# Reading a Nanobody Interface, One Substitution at a Time

Target, a SET domain-containing protein-lysine N-methyltransferase from Cyanobacteriota: MLQVQQTADGKGKRLTTTMPIPRDTAFHLIRQYRPATEKTYTSVQIDIDHSIEEFYLAHLNHSCEPNVIIDTTKLELRAIRDIAPGEDLTFFYPSTEWQMTQPFQCLCGATDCIGTVSGARDLPLNVLGEYFINQHIGAMAMEHLLGAQQLKTPIAV
Starting binder, a nanobody: QVQLQESGGGLVQPGGSLRLSCAASGRTISDSFMSWFRQAPGKEREFVAVAFGKRGNRFYADSVQGRFTVSRDDAKNTVYLQMNSLKPEDTAVYYCAISEGSTITEPPDYWGQGTQVTVSS

In silico complex, binder last:
Amino acid sequence: MLQVQQTADGKGKRLTTTMPIPRDTAFHLIRQYRPATEKTYTSVQIDIDHSIEEFYLAHLNHSCEPNVIIDTTKLELRAIRDIAPGEDLTFFYPSTEWQMTQPFQCLCGATDCIGTVSGARDLPLNVLGEYFINQHIGAMAMEHLLGAQQLKTPIAV
Amino acid sequence: QVQLQESGGGLVQPGGSLRLSCAASGRTISDSFMSWFRQAPGKEREFVAVAFGKRGNRFYADSVQGRFTVSRDDAKNTVYLQMNSLKPEDTAVYYCAISEGSTITEPPDYWGQGTQVTVSS
């Protein structure tokens, strides 16, 4: 079902499907993975402290209009729209990555493009709110928010 | 000027349920981040739940995951915390808080007065 193909410019890889994938389908279970001892451009963060390397995840590219989510709680890929055979499979990198070691400029050109892809830490909450985000990203966001609140005077009524 | 009015607290038996409400005035909650915190006697205030964004993002502390549900009613400018399967350790003053267009690094801007929840046989 899943294929790794070269990008049109020959400089990278992309993940595609040979079969149509209906919206809301969990189409890949992430079972054959290894811990990443350090973050790499192919690793995927799955909780506050851990990242993994997995063959198919390594070829999922970023999109500001993704068609896939990585669900790190269930360890699966799920389609968020109908996907035709041959379409690129993409996800929103900040939905798993808190802070990336190798940020890059997104070239999609969309009006709502986030520009720099550097992880969730660098995005405003209203931008994050337009996307699915994983539990560890939400937890890390809330820990930062709570830490900042503790530096301010507690509210009296 | 933002005001938050909490309600729905009370005394309940273990295993019971309560629904907390937080009505906001002076600001539309659909553009904001609504959080629930709690503070038990002698303990630090802790995060409970948050709802934010337009995609139904909701996050919970581990201690309440699967038992509590946060939701929003934008027409009533109100956020709710449905608390099921309550345990004595859920006993605390529960606070709602709102963050105005905040970045992830900024604290909540406004807090409610709190509502007492007591879970006791």

Enzymes of this family transfer methyl groups to lysine side chains. Every structure and every outcome below is computed; none has been measured. Residues are numbered sequentially along each chain shown.

The site lies near the target's C-terminal end. One helical stretch carries Arg121, Asp122, Leu125, Asn126, Gly129 and Glu130. A loop from Tyr131 to Asn134 leads to a second, from Gln135 to Gln150, with Gly138, Ala139, Met142, Glu143, His144, Leu145 and Leu146. Greasy patches thus sit beside polar and charged ones. The nanobody can meet them with three variable loops, CDR1, CDR2 and CDR3, and with its framework. The starting design has no reliable predicted pose, so its own contacts are unknown.

Each step is tried on the best design so far, and its substitutions are kept only if the prediction improves.

## CDR1 and the middle of CDR3

Does Phe33Ser, in CDR1, impair binding of this binder to the target? No; binding is predicted to be left intact. Ser33 only grazes the target's Leu125, and there are no trustworthy contacts for Phe33 to set beside it, so the tie goes unexplained. The starting design remains the best so far.

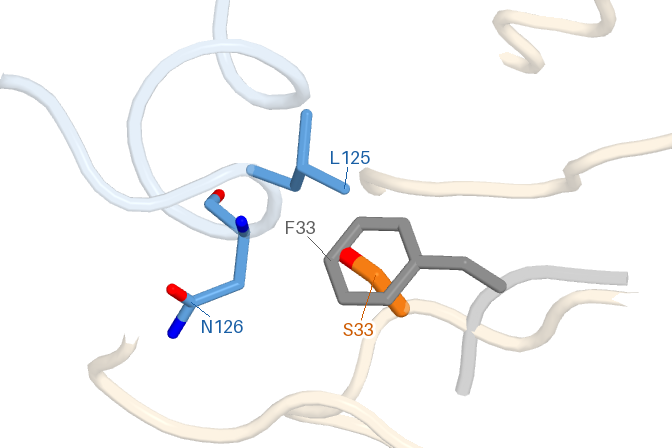
Phe33Ser in close-up, with the old side chain gray, the new one orange, and the target's Leu125 and Asn126 blue. In every panel, a dashed line is a polar contact in that particular model; the text follows the consensus of the predictions, so the two can differ.

How would Phe33Tyr in CDR1, together with Ile104Ser in CDR3, change the binder's engagement with the target? It is predicted to leave engagement unchanged. Neither position can be placed reliably before or after, so the model offers no contacts to reason from, and the two effects cannot be separated. Neither substitution is kept.

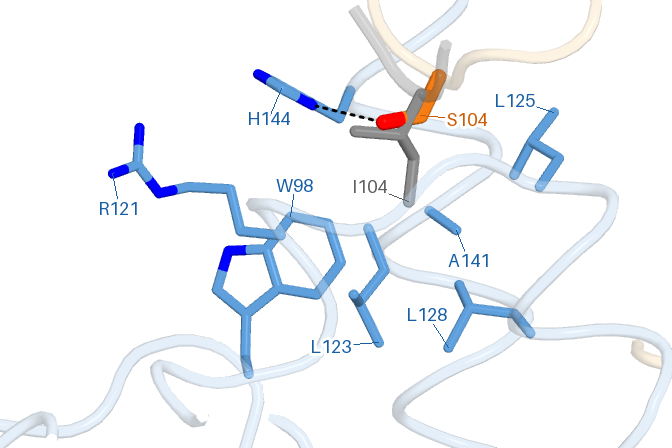
Ile104Ser in close-up, with target residues Trp98, Arg121, Leu123, Leu125, Leu128, Ala141 and His144.

## CDR2 and its neighbors

I'm planning to introduce Phe59Gln in CDR2 with Ser99Ala and Ile104Tyr in CDR3. What happens to binding? It is predicted to decrease. With no dependable pose on either side of the change, the contacts cannot say why, and no single member of the trio can be blamed. All three are dropped.

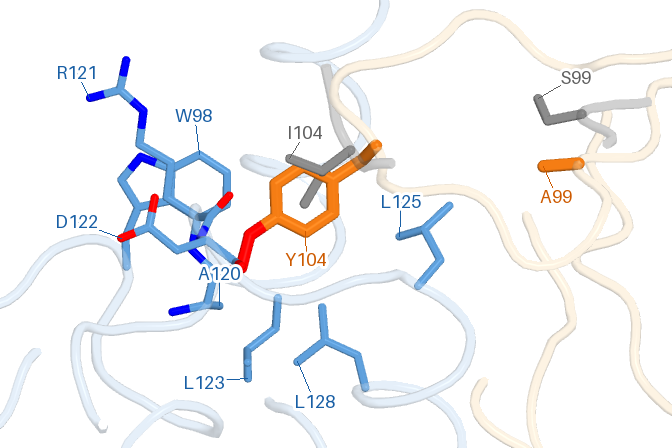
Ile104Tyr and Ser99Ala in close-up, with target residues Trp98, Ala120, Arg121, Asp122, Leu123, Leu125 and Leu128.

I was wondering whether you might tell me if Lys54Asp plus Phe59Gln, both in CDR2, makes this binder a weaker binder of the target. Yes, a weaker binder is predicted. Again no contacts can be trusted. Lys54Asp does turn a positive charge negative, which may sit poorly near the target's acidic Glu130, but Phe59Gln changes alongside it and the loss can't be divided. The starting design still stands.

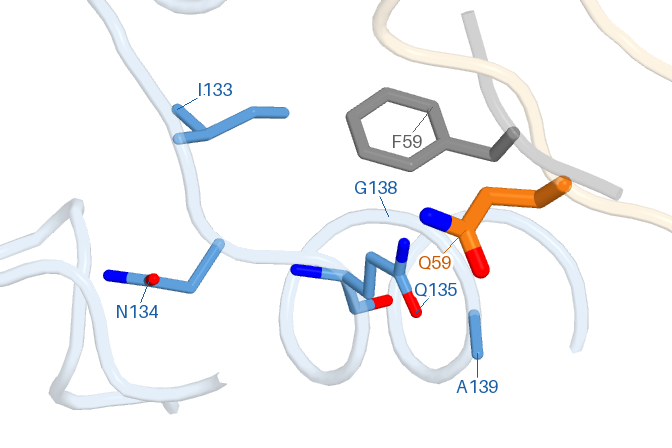
Phe59Gln in close-up, with target residues Ile133, Asn134, Gln135, Gly138 and Ala139.

Is the Arg55His variant, also in CDR2, going to bind the target worse? No, about equally, by prediction. The side chain of His55 is modelled with a hydrogen bond to the backbone of the target's Glu130, and it rests against Glu130 and Tyr131. What Arg55 does in the starting design is not known, so these contacts show that histidine can be housed here, not why the result is level. Arg55 stays.

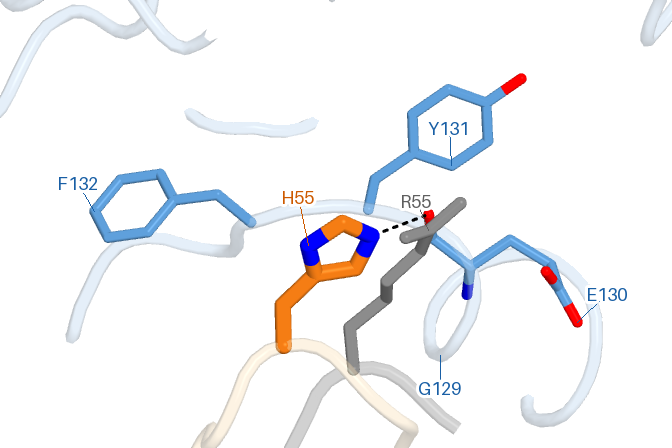
Arg55His in close-up, with target residues Gly129, Glu130, Tyr131 and Phe132.

Does the trio of Phe52Tyr in CDR2 with Ser102Glu and Tyr110Asp in CDR3 impair binding to the target? Yes, binding is predicted to be impaired. Two of these substitutions add negative charge and the third adds a hydroxyl to an aromatic ring, but without a reliable pose nothing ties the loss to any of them. None is carried forward.

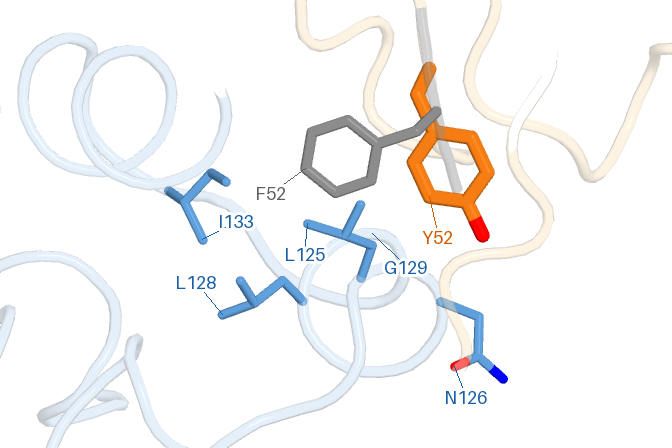
Phe52Tyr in close-up, with target residues Leu125, Asn126, Leu128, Gly129 and Ile133.

How would Phe52Ser and Phe59Pro, made together in CDR2, change the binder's engagement with the target? They are predicted to weaken it. Two large aromatic side chains disappear at once, so their separate contributions stay hidden, and the model shows no firm contacts for either version. Both phenylalanines remain.

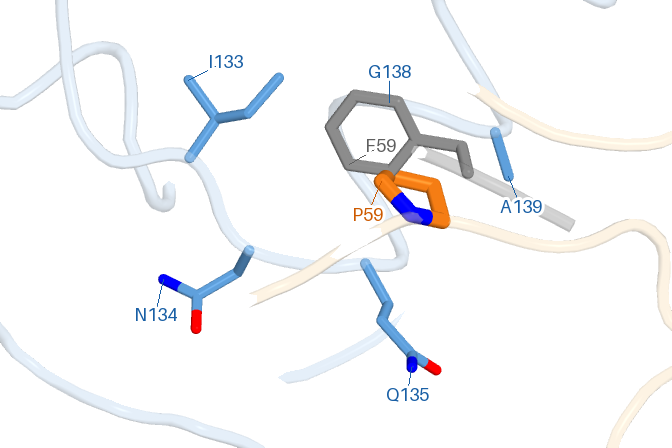
Phe59Pro in close-up, with target residues Ile133, Asn134, Gln135, Gly138 and Ala139.

I'm planning to introduce Phe59Thr alone. What happens to binding? It is predicted to increase. Thr59 now has a visible place, against the target's Gln135, Gly138 and Ala139 at the start of the second helix. Since Phe59 had no reliable contacts to compare, this tells us where threonine sits rather than why it does better. Phe59Thr is kept, and this variant becomes the best design so far.

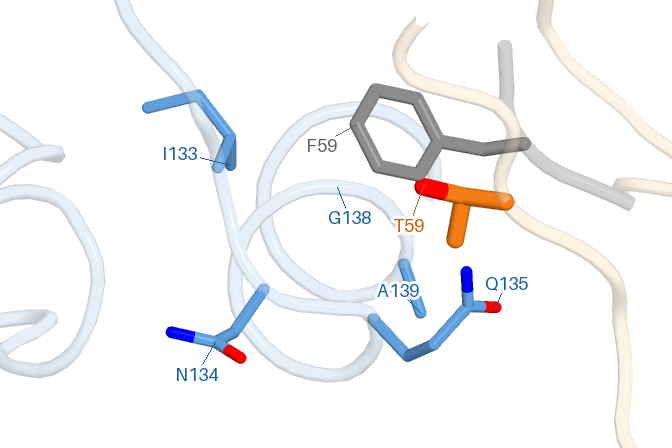
Phe59Thr in close-up, with target residues Ile133, Asn134, Gln135, Gly138 and Ala139.

I was wondering whether you might tell me if the Gly53Phe change, in the same loop, makes this binder a weaker binder of the target. Yes, a weaker binder is predicted. Gly53 had only a faint contact with the target's Gly129, while Phe53 lies against Asn126. Meanwhile Phe33 loses Met142, Lys54 loses a backbone-to-backbone hydrogen bond with Gly129, and Arg55 loses Phe132. A likely reading is that the bulky ring disturbs how the loop sits. Gly53 stays.

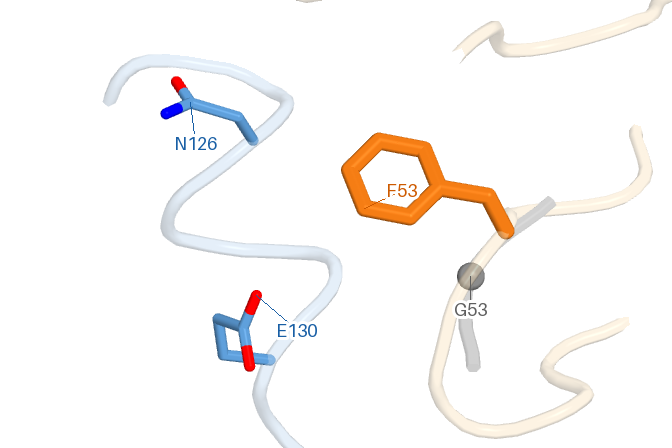
Gly53Phe in close-up, the old binder laid onto the new pose, with target residues Asn126 and Glu130.

## CDR1 and CDR3 against the helices

Is the Phe33Ser variant, now made in the design with Thr59, going to bind the target worse? Yes, worse, by prediction. Here Phe33 covers the target's Leu125, Gly129 and Met142, and Ser33 keeps only a light touch on Leu125. Phe52 gains contact with Gly138 and Met142, but Lys54 loses its salt bridge with Glu130 and its backbone hydrogen bond with Gly129. Serine is probably too small to replace the hydrophobic cover phenylalanine gives in this design. Phe33 is retained.

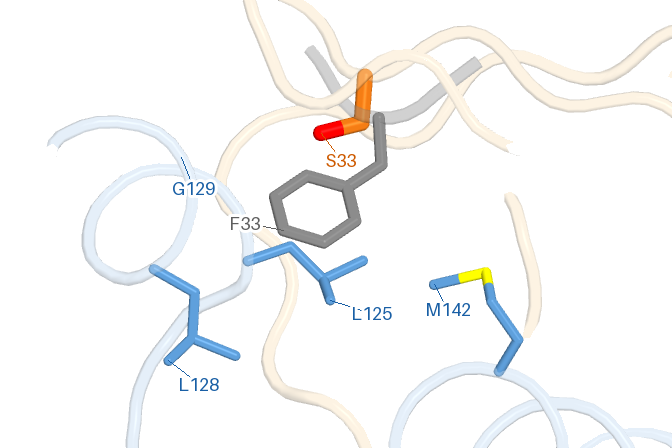
Phe33Ser in close-up, with target residues Leu125, Leu128, Gly129 and Met142.

Does Ile104Arg, in CDR3, impair binding to the target? Yes, and the predicted impairment is large. Ile104 nestles among the target's Trp98, Arg121, Leu125, Ala141, His144 and Leu145, whereas Arg104 has no dependable placement. A positive charge is probably unwelcome in this mostly nonpolar setting, with the target's own Arg121 close by. Ile104 stays.

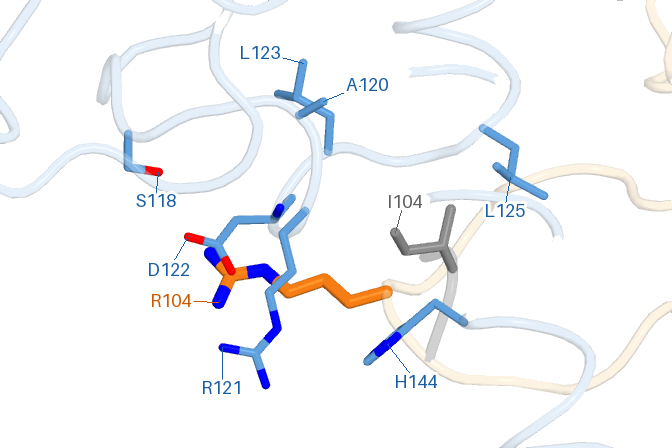
Ile104Arg in close-up, the variant laid onto the earlier design's pose, with target residues Ser118, Ala120, Arg121, Asp122, Leu123, Leu125 and His144.

## CDR2 and CDR3 side by side

How would Asn57Gln in CDR2 with Ser99Val in CDR3 change the binder's engagement with the target? The pair is predicted to strengthen it. The side chain of Gln57 keeps Asn57's hydrogen bonds to the backbone of Tyr131 and Ile133, and its contact with Phe132. Ser99 hardly met Leu125 and Leu145; Val99 sits firmly against both, as a nonpolar side chain plausibly would. Phe47 and Ile104 also gain backbone hydrogen bonds, to Glu143 and Leu145, although Phe33 gives up Gly129 and Met142. The gain belongs to the pair, and both are kept.

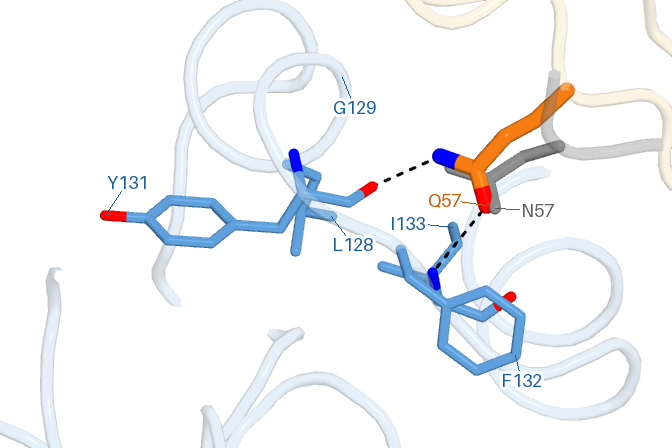
Asn57Gln in close-up, with target residues Leu128, Gly129, Tyr131, Phe132 and Ile133.

I'm planning to introduce Thr59Phe, which restores the original CDR2 residue, together with Ile104Pro in CDR3. What happens to binding? It is predicted to increase. Phe59 keeps Thr59's contacts with Gln135 and Gly138 and adds Ile133 and Asn134, perhaps simply because it is larger. Pro104 holds every contact Ile104 had, including the backbone hydrogen bond with Leu145. Nearby, Ser102 gains a backbone hydrogen bond with Leu125. The two are not tested apart, so they share the credit, and both are carried forward.

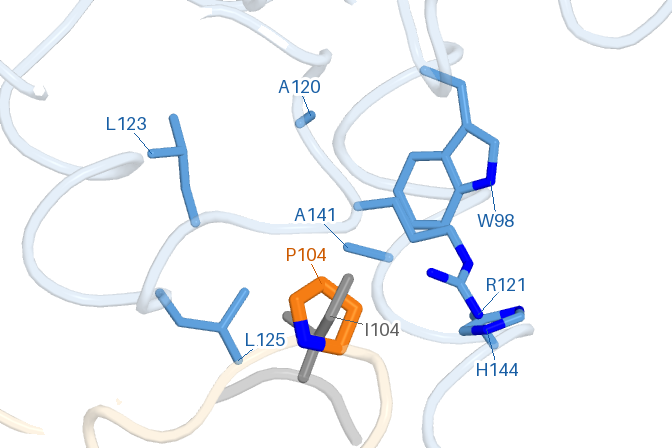
Ile104Pro in close-up, with target residues Trp98, Ala120, Arg121, Leu123, Leu125, Ala141 and His144.

## Along CDR3, and back to CDR1

I was wondering whether you might tell me if the Pro104Ser change makes this binder a weaker binder of the target. Not weaker, just equivalent, by prediction. That is surprising, because Ser104 keeps only Leu125 and loses Trp98, Arg121, Ala141, His144 and the backbone hydrogen bond with Leu145. Phe33 gains Asn126, which hardly seems to balance the account, so the contacts do not explain the tie. Pro104 stays.

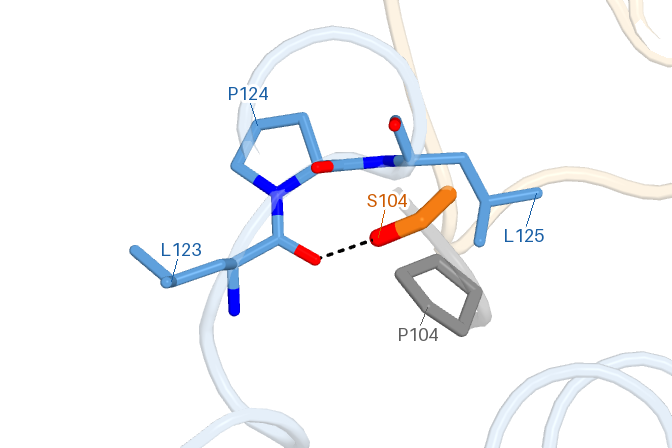
Pro104Ser in close-up, the old binder laid onto the new pose, with target residues Leu123, Pro124 and Leu125.

Is the Ser102Thr variant going to bind the target worse? No, about equally, by prediction. Either residue makes the same backbone-to-backbone hydrogen bond with the target's Leu125. Because that link does not use the side chain, so modest a swap may matter little. Ser102 stays.

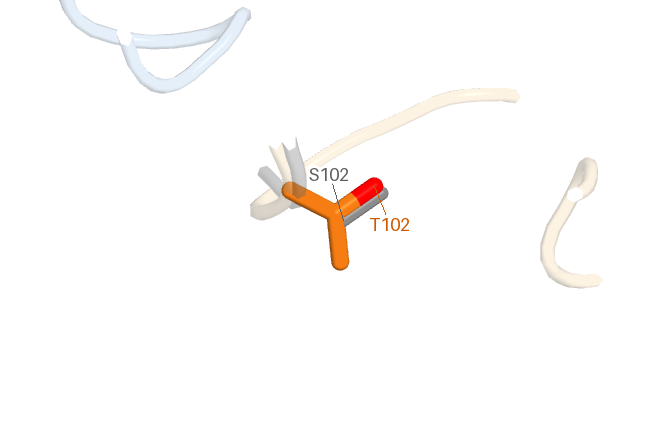
Ser102Thr in close-up, with no target residue close enough to be drawn.

Does Ser102Asp impair binding of this binder to the target? No, it is predicted to improve binding. Asp102 gives up the backbone hydrogen bond with Leu125 and lightly touches Pro124 and Asn126. Around it, Gly101 gains a backbone-to-backbone hydrogen bond with Asn126, and the side chain of Arg55 gains one to the backbone of Glu130, while Pro104 loses Trp98 and Arg121. Aspartate's polarity may suit the edge near Asn126. Ser102Asp is kept.

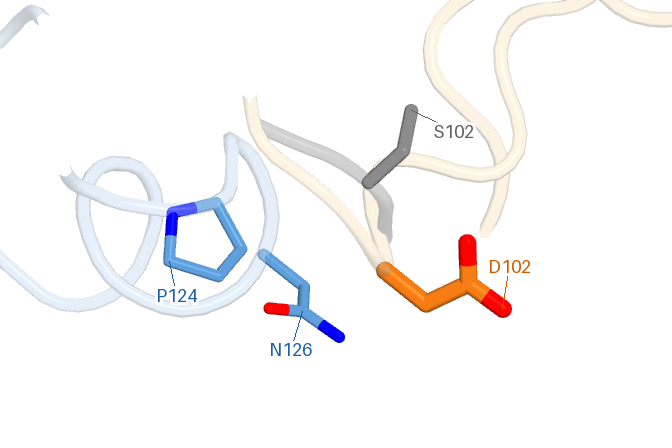
Ser102Asp in close-up, with target residues Pro124 and Asn126.

How would Phe33Asn in CDR1, with Thr105Asn and Pro108Ile in CDR3, change the binder's engagement with the target? The trio is predicted to strengthen it. Phe33 lay against Leu125 and Asn126; Asn33 instead hydrogen-bonds to Asn126. Asn105 forms a hydrogen bond to His144, where Thr105 had only weak contacts, and the backbone of Ile108 bonds to Gln149. Phe47 and Arg55 each lose a hydrogen bond. Pairing polar side chains with polar target residues may help, but the three substitutions share the credit. All are kept.

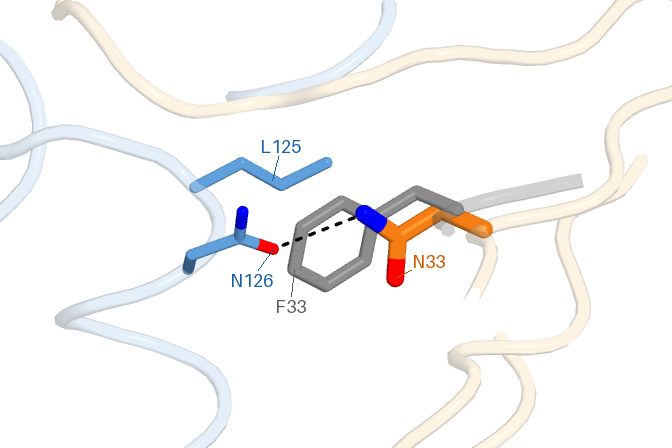
Phe33Asn in close-up, with target residues Leu125 and Asn126.

I'm planning to introduce Thr103Asn. What happens to binding? It is predicted to stay put. Thr103 and Asn103 both touch Pro124 only lightly, and asparagine adds a faint contact with Leu145. Elsewhere, Asn105 gains a backbone hydrogen bond to Lys152, while Asn33 and Gly101 lose hydrogen bonds to Asn126. These gains and losses may roughly cancel. Thr103 stays.

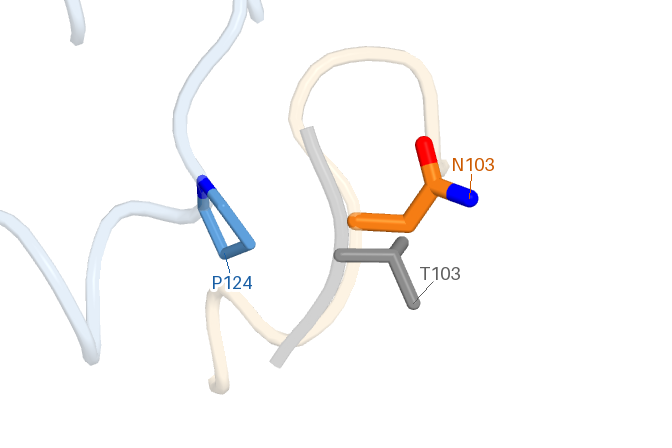
Thr103Asn in close-up, with target residue Pro124.

The best design overall is therefore the one carrying Asn33, Gln57, Val99, Asp102, Pro104, Asn105 and Ile108, with the original Phe59 back in place. It is predicted to bind far better than the starting design, and its modelled interface is a confident one.

Final binder: QVQLQESGGGLVQPGGSLRLSCAASGRTISDSNMSWFRQAPGKEREFVAVAFGKRGQRFYADSVQGRFTVSRDDAKNTVYLQMNSLKPEDTAVYYCAIVEGDTPNEPIDYWGQGTQVTVSS

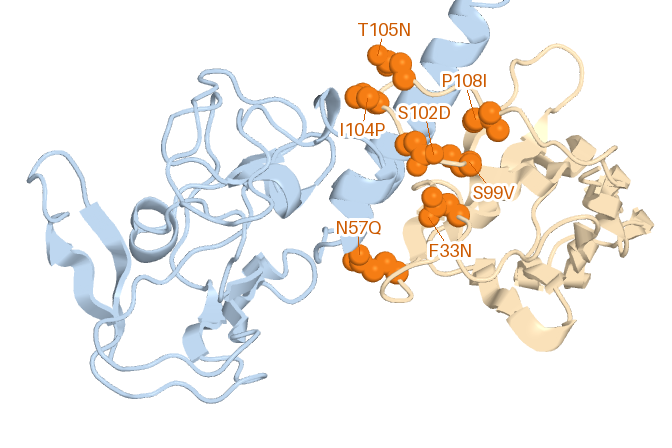
The whole final complex, with the target pale blue, the binder pale orange, and the side chains that differ from the start shown as orange spheres.

## What this target wants from a binder

The predictions favor a binder that covers the greasy helix faces and answers the polar residues around them. In CDR2, Phe52 lies on Leu125, Gly129 and Ile133; tyrosine and serine there appeared only in losing combinations. Position 53 favors glycine over a bulky ring. Lys54 pairs its positive charge with Glu130, and Gln57 reaches the backbone of Tyr131 and Ile133. Position 59 depends on context: threonine helped alone, phenylalanine later helped alongside Pro104, and glutamine and proline appeared only in losing sets.

In CDR1, position 33 also depends on its surroundings. Asparagine, bonded to Asn126, belongs to the best design, while serine was neutral at first and harmful later.

In CDR3, position 104 tolerates isoleucine, proline or serine, but arginine is the clearest thing to avoid. Aspartate at 102 is favored on its own evidence and hydrogen-bonds to Asn126 in the final model. Valine at 99, asparagine at 105 and isoleucine at 108 came with gains, though never alone. From the framework, Phe47 adds hydrophobic cover over Ala139 and Met142, so the nanobody's body matters as well as its loops.